Interviewer: The target is a poxvirus interleukin-18-binding protein: MRILFLIAFMYGCVHPYVNADEIKCPNLNIVTSSGEFRCTGCVKFMPNFSYMYWLAKDMRSDEDAKFIEHLGEGIKEDETVSTIDGRIVTLQKVLHVTDTNKFDNYRFTCVLTTIDGVSKKNIWLK

The starting binder is a nanobody: EVQLVESGGGVVQPGRSLRLSCAASGFTFSDYPMHWVRQAPGKGLEWIGNIYPRGIKFYNPSLKSLVTISRDDSTNTLYLQMNSLRAEDTAIYYCAKQNLEIGEGVLLLDSLYWGKGTLVTVSS

Structure prediction before any mutation:
């Protein structure tokens, strides 16, 4: 935060051609690799809160989707990594699915919640 | 049926503290994020903050030093502690439940299930 602010300040000050039209947040993107799903999103820097999390839903069940921490062994969600660059905050959150047999019928959803709106993207193990 | 009943509102003098409660029923309280939102007379909705099942909290930056949100999952109760109340804190205060699956592009405040509210009036 303190270090990120200094980096963002130094970087932003020497970039005069950047304007609001060039500072766009792309939609959520999920990069997959063997058993790992890395969700990347961005928001404009505060004052609004932003919170990224993963949900998992057993598609064979009528139960609602659950936070990863409620699913027990075989799956883990890392802490959110955030980076501030000028007026943009980039968020990344990795989901690890280590027991692919246990979760083979699950839908996973990356959610980015802000006061101004919700973005989400679904993914499956296949 | 989901029900959210706020209580603890009333008339309070400036500078005093007040704790609001929200009794929840009709859902597994411990599984859902909960929010506090307020609306001052003639004003739009103002998000105060939320609390997630593990106790992770987020606050409106302009209110962060004045409020504390907590939850007691054993009694299905959400709390809002407000300190150093000012006349501009006069508002209807709403407890709200967040669904876990929200439509893409839906504004967060539009996705909430709202209680009926409790009025807080800060006046001498």
């Amino acid at each position: 935060m303190r270090i990120l602010f200094l980096i963002a300040f130094m970087y932003g000050c020497v970039h005069p051609y950047v304007n609001a039209d060039e500072i766009k947040c792309p939609n959520l993107n999920i990069v997959t690799s063997s058993g790992e799903f890395r969700c990347t999103g961005c928001v404009k820097f505060m004052p609004n809160f932003s919170y990224m999390y993963w949900l998992a839903k057993d598609m064979r069940s009528d139960e609602d989707a659950k936070f990863i921490e409620h699913l027990g062994e075989g799956i883990k969600e890392d802490e959110t990594v955030s980076t501030i660059d000028g007026r943009i905050v980039t968020l990344q959150k990795v989901l690890h699915v280590t027991d692919t047999n246990k979760f083979d019928n699950y839908r996973f959803t990356c959610v980015l919640t802000t006061i101004d709106g919700v973005s989400k993207k679904n993914i499956w193990l296949k | 049926e989901v029900q959210l009943v706020e209580s603890g509102g009333g008339v309070v003098q400036p500078g005093r503290s007040l704790r609001l409660s929200c009794a929840a029923s009709g859902f597994t309280f411990s599984d859902y994020p909960m929010h506090w939102v307020r609306q001052a007379p003639g004003k739009g909705l103002e998000w105060i903050g939320n609390i997630y099942p593990r106790g992770i909290k987020f606050y409106n930056p302009s209110l962060k030093s004045l409020v504390t949100i907590s939850r007691d999952d054993s009694t299905n109760t959400l709390y809002l502690q407000m300190n150093s109340l000012r006349a501009e804190d006069t508002a209807i205060y709403y407890c709200a439940k967040q669904n876990l699956e929200i439509g893409e592009g839906v504004l967060l405040l539009d996705s909430l299930y709202w209680g009926k509210g409790t009025l807080v009036t800060v006046s001498s």

Where do they meet?

Designer: Numbering each chain sequentially, without an antibody scheme, the binder's CDR2 covers the target's aromatic Phe49, Tyr51 and Phe67. CDR1 lies near target Asp64, and CDR3 follows the target strand from Val118 to Lys120. These interfaces are modelled, and every binding outcome is computed from them rather than measured.

Interviewer: Binder Tyr32, in CDR1, hydrogen-bonds to target Asp64. Suppose p.Tyr32Leu is introduced. What happens to binding?

Designer: It is predicted to weaken. The mutant has no reliable placement, but leucine cannot donate that hydrogen bond, which may explain the loss.

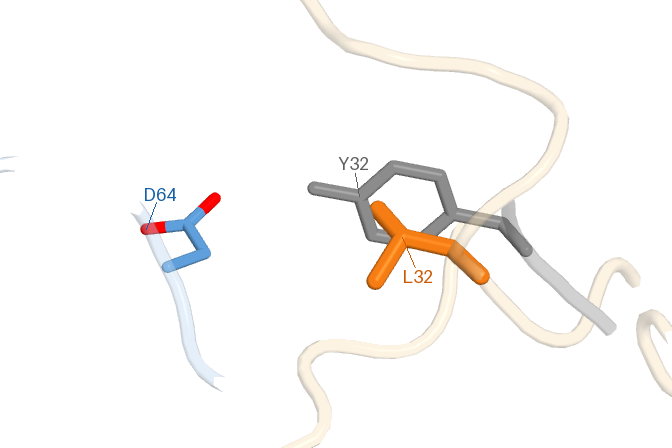
The p.Tyr32Leu change beside target Asp64, with the old side chain gray, the new one orange and the target blue. Each close-up shows one of several predicted models, with close polar atoms joined by dashes; only those that persist from model to model count as bonds in the text.

Interviewer: In CDR3, Glu101 touches target Ala65 and forms a salt bridge with Arg107. Would p.Glu101Leu make binding worse or better?

Designer: Worse, by prediction, with an uncertain pose. Leucine probably suffers for lacking a charge to pair with the arginine.

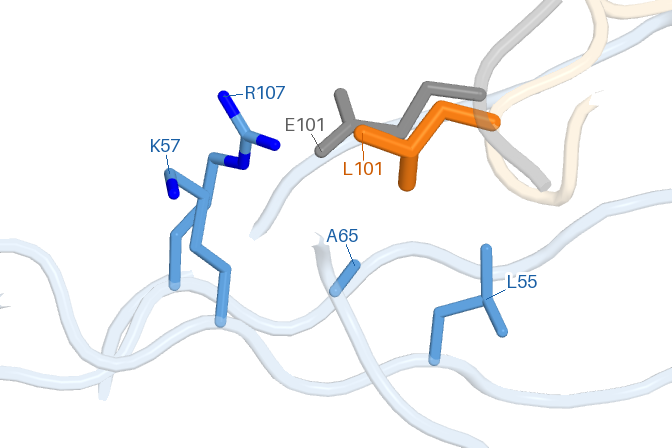
The p.Glu101Leu mutant overlaid on the earlier pose, near target Ala65 and Arg107.

Interviewer: Tyr52, in CDR2, rests against target Tyr51 and Phe67. Is binding lower or higher after p.Tyr52His?

Designer: Predicted binding is lower. The new contacts are unresolved, though a smaller, more polar ring plausibly fits this aromatic patch less well.

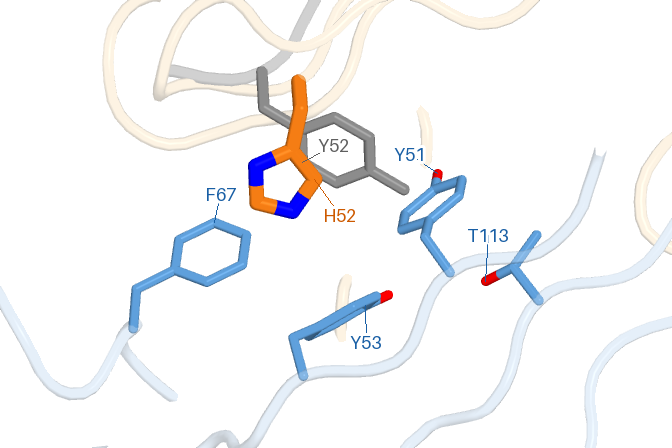
The p.Tyr52His change among target Tyr51, Tyr53 and Phe67.

Interviewer: Binder Asn50 has no steady contact, Tyr52 meets those rings, and CDR3's Leu107 lies against target Asp116. Does p.Asn50Thr/p.Tyr52Phe/p.Leu107Val sacrifice binding strength?

Designer: Yes, computed strength drops. With three changes together and no dependable structure, this mutant cannot tell us which is responsible.

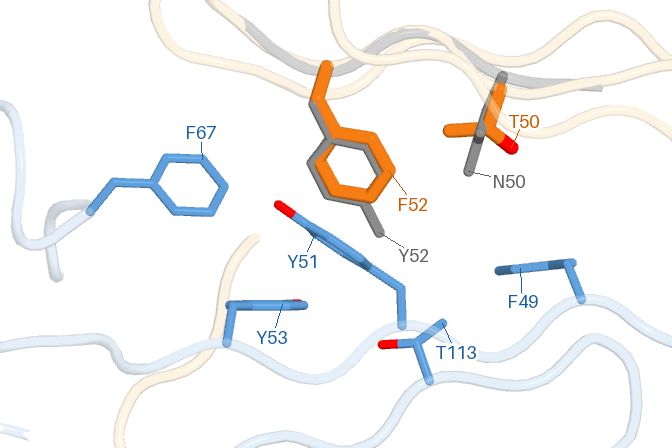
The p.Asn50Thr/p.Tyr52Phe changes overlaid on the earlier pose, near target Phe49, Tyr51 and Phe67.

Interviewer: Leu108, in CDR3, contacts target Phe49 and Thr113. Claim: p.Leu108Phe binds better than the starting design. Agree or disagree?

Designer: Disagree; it is expected to bind worse. Its placement is unclear, but a rigid, larger ring may not fit where leucine does.

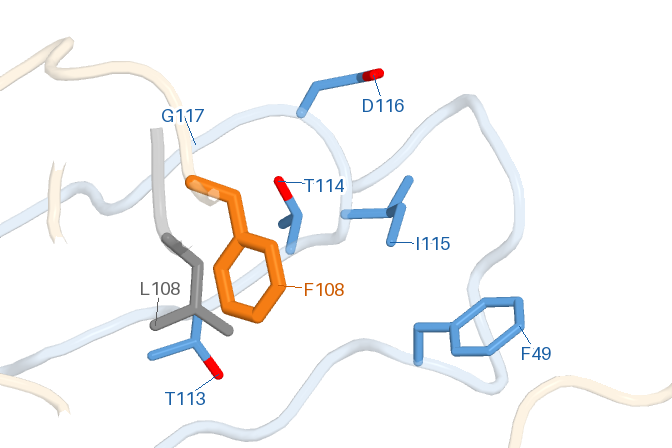
The p.Leu108Phe change near target Phe49, Thr113 and Ile115.

Interviewer: Pro53, in CDR2, sits against target Phe67 and His70. Is it correct that p.Pro53Tyr outperforms the starting design?

Designer: No, predicted binding is on par, so proline stays. The tyrosine keeps target Phe67, trades His70 for Glu69 and hydrogen-bonds to Glu77. The gains and losses may cancel.

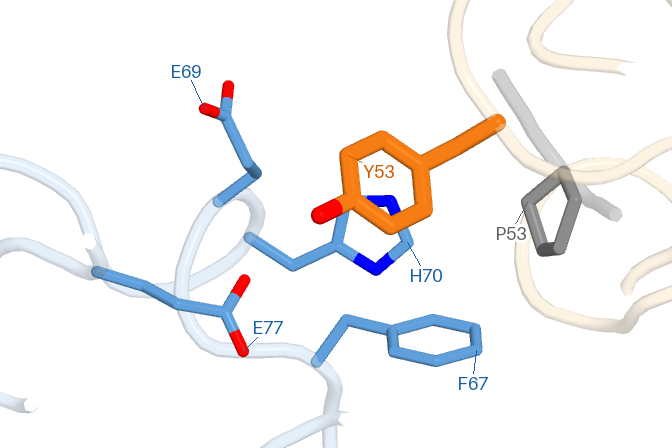
The p.Pro53Tyr change with target Phe67, Glu69, His70 and Glu77.

Interviewer: Back to binder Leu107, against target Asp116. Suppose p.Leu107Ser is introduced. What happens?

Designer: Binding is predicted to improve, making this the best design so far. Serine only grazes target Ile115, Asp116 and Gly117, while binder Leu108 gains contact with Ile115. A small polar residue probably suits the acidic loop better and lets its neighbour settle in.

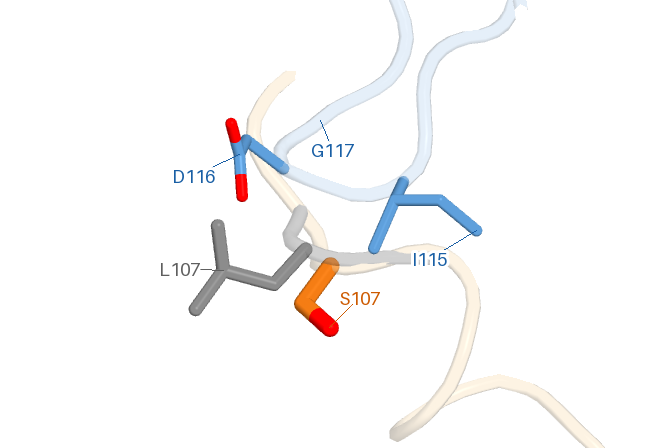
The p.Leu107Ser change beside target Ile115, Asp116 and Gly117.

Interviewer: With Ser107 carried forward, take binder Tyr52 again, on target Tyr51 and Phe67. Would p.Tyr52Phe alone make binding worse or better?

Designer: Far worse in the prediction, with no trustworthy pose. Only the hydroxyl is removed, so it seems to matter, although the contacts don't show why. Histidine's result also suggests that this position needs the whole tyrosine.

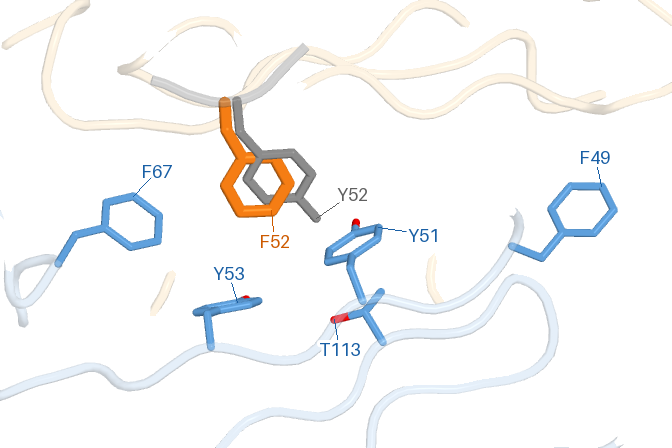
The p.Tyr52Phe change among target Tyr51, Tyr53, Phe67 and Thr113.

Interviewer: Asn50, in CDR2, now just brushes target Phe49. Is binding lower or higher after p.Asn50Trp?

Designer: Much lower, as computed, and the arrangement is uncertain. A light contact need not mean spare room, and tryptophan may crowd the interface.

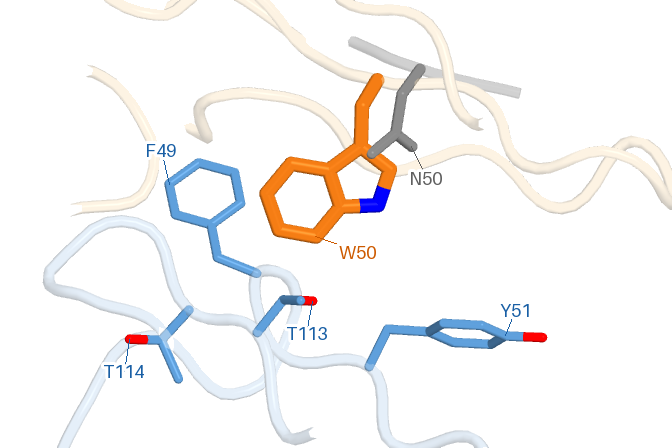
The p.Asn50Trp change near target Phe49, Tyr51 and Thr113.

Interviewer: Binder Glu101 still touches target Ala65 and pairs with Arg107. Does p.Glu101Met sacrifice strength?

Designer: Yes, the predicted loss is large. No clear pose emerges, but methionine and leucine both remove the charge, which points to the salt bridge.

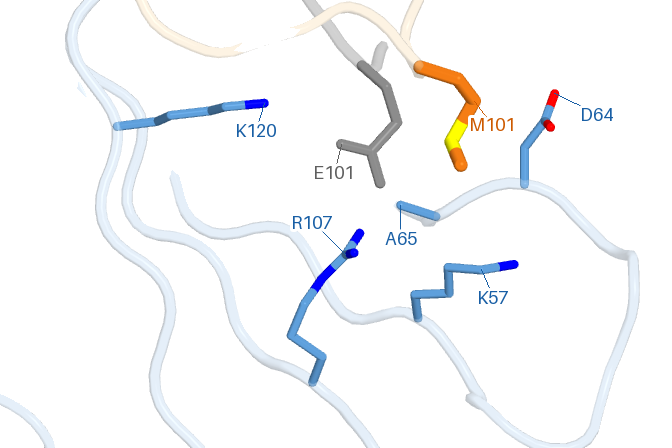
The p.Glu101Met mutant overlaid on the earlier pose, near target Asp64, Ala65 and Arg107.

Interviewer: Binder Pro33 contacts target Phe67, binder Arg54 forms a salt bridge with target Glu69, and Ser107 skims the target's Asp116 loop. Claim: p.Pro33Ile/p.Arg54Lys/p.Ser107Gly beats the best design so far. Agree or disagree?

Designer: Disagree; modelled binding is far worse, without a settled pose. Losing proline and adding glycine could loosen the loops, but no single change can be blamed.

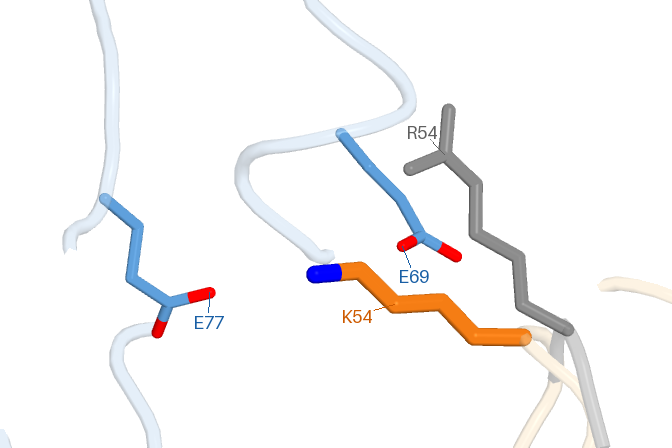
The p.Arg54Lys change with target Glu69 and Glu77.

Interviewer: Asp31, in CDR1, lies against target His70. Is it correct that p.Asp31His outperforms the best design so far?

Designer: Yes, by a wide predicted margin, and the change is kept. Histidine touches the same target residue, so the contacts alone don't explain the gain. Its ring may pack better, or removing a negative charge may help near target Asp64 and Glu69.

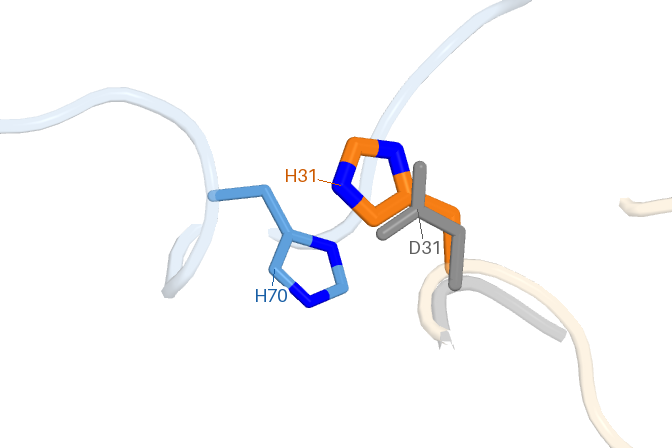
The p.Asp31His change beside target His70.

Interviewer: Binder Arg54 pairs with target Glu69. In CDR3, Gly103 lightly touches target Val118 and Lys120, and Gly105 shares a backbone hydrogen bond with Val118. Suppose p.Arg54Asn/p.Gly103Pro/p.Gly105Tyr is introduced. What happens?

Designer: Binding is expected to improve, and all three carry forward. Asn54 gives up the salt bridge and hydrogen-bonds to target Tyr51, Pro103 grazes target Lys120, and Tyr105 lies across target Gly117, Val118 and Ser119. Broader packing, a stiffer loop or the new hydrogen bond could each help, but their effects aren't separated.

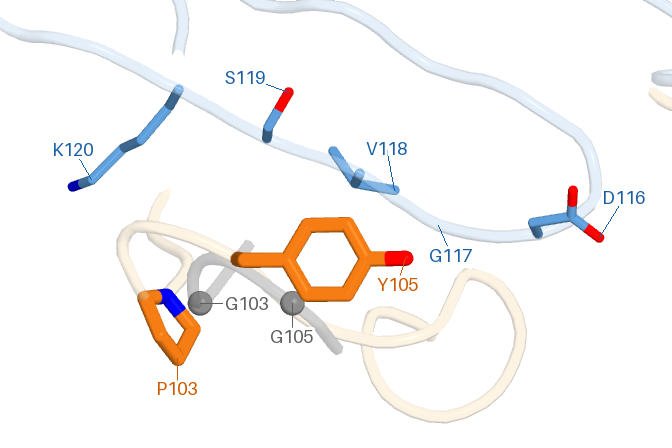
The p.Gly103Pro/p.Gly105Tyr changes along target Gly117, Val118, Ser119 and Lys120.

Interviewer: Ile102, in CDR3, contacts target Val118 and Lys120, with a backbone hydrogen bond to the latter. Is binding lower or higher after p.Ile102Met?

Designer: Neither; the prediction is essentially the same, so isoleucine stays. Methionine loses the packing against Lys120 but retains Val118 and the hydrogen bond, which is apparently enough.

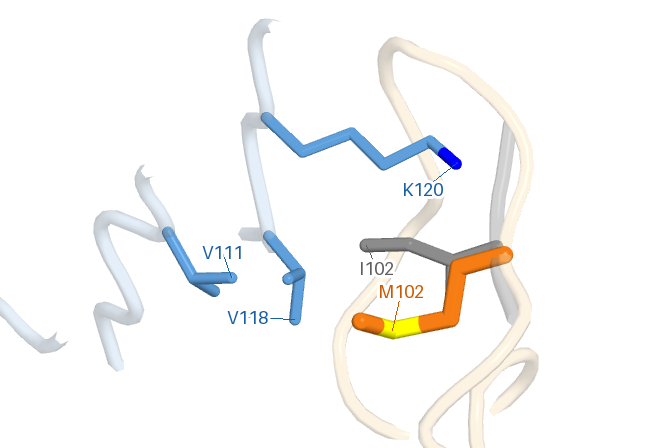
The p.Ile102Met change near target Val111, Val118 and Lys120.

Interviewer: Leu100, also in CDR3, nestles against target Leu55 and Phe67. Does p.Leu100Lys sacrifice strength?

Designer: Yes, predicted strength falls sharply. Lysine keeps both contacts and hydrogen-bonds to the backbone of target Ala65, while binder Asn54 gains a backbone hydrogen bond to target Glu69. The cost of placing a charge in a hydrophobic patch probably outweighs both additions.

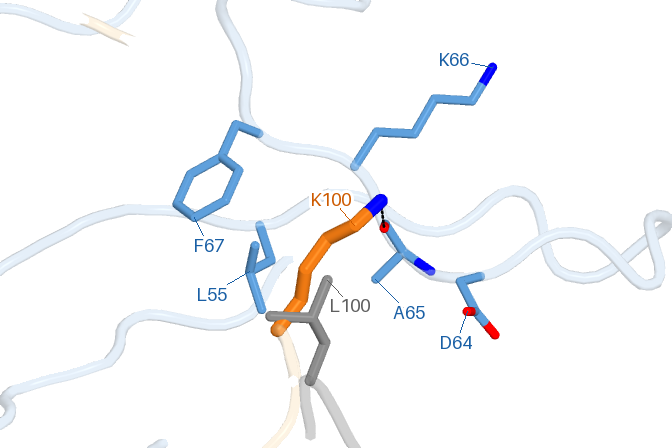
The p.Leu100Lys change among target Leu55, Ala65 and Phe67.

Interviewer: Which design is best overall?

Designer: The one carrying p.Asp31His/p.Arg54Asn/p.Gly103Pro/p.Gly105Tyr/p.Leu107Ser. Its interface is modelled with confidence, and it is predicted to bind far better than the start: EVQLVESGGGVVQPGRSLRLSCAASGFTFSHYPMHWVRQAPGKGLEWIGNIYPNGIKFYNPSLKSLVTISRDDSTNTLYLQMNSLRAEDTAIYYCAKQNLEIPEYVSLLDSLYWGKGTLVTVSS

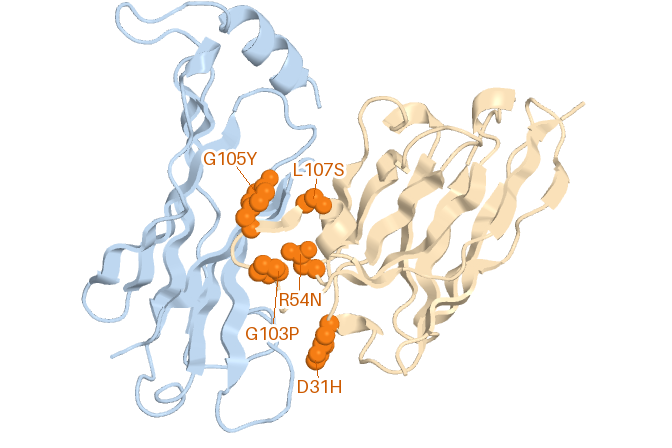
The whole final complex, with the target pale blue, the binder pale orange and the changed side chains as orange spheres.

Interviewer: So what does this target want from a binder?

Designer: The predictions favor aromatic and hydrophobic cover over target Phe49, Tyr51, Leu55 and Phe67, supplied by binder Pro33, Trp47, Tyr52, Pro53, Ile56, Phe58, Leu100 and Leu108. Around that core, they favor tyrosine at binder position 32 for target Asp64, glutamate at 101 for target Arg107, histidine at 31 against target His70, and a small polar serine at 107.

CDR3 should run along target Val118 to Lys120, making backbone hydrogen bonds. Binder Asn54, Pro103 and Tyr105 are favored as a set, while tyrosine at 53 and methionine at 102 are tolerated without gain. The predictions argue against extra bulk at binder positions 50 and 108, a positive charge at 100, a hydrophobic residue at 101, and even so close a substitute as phenylalanine for Tyr52.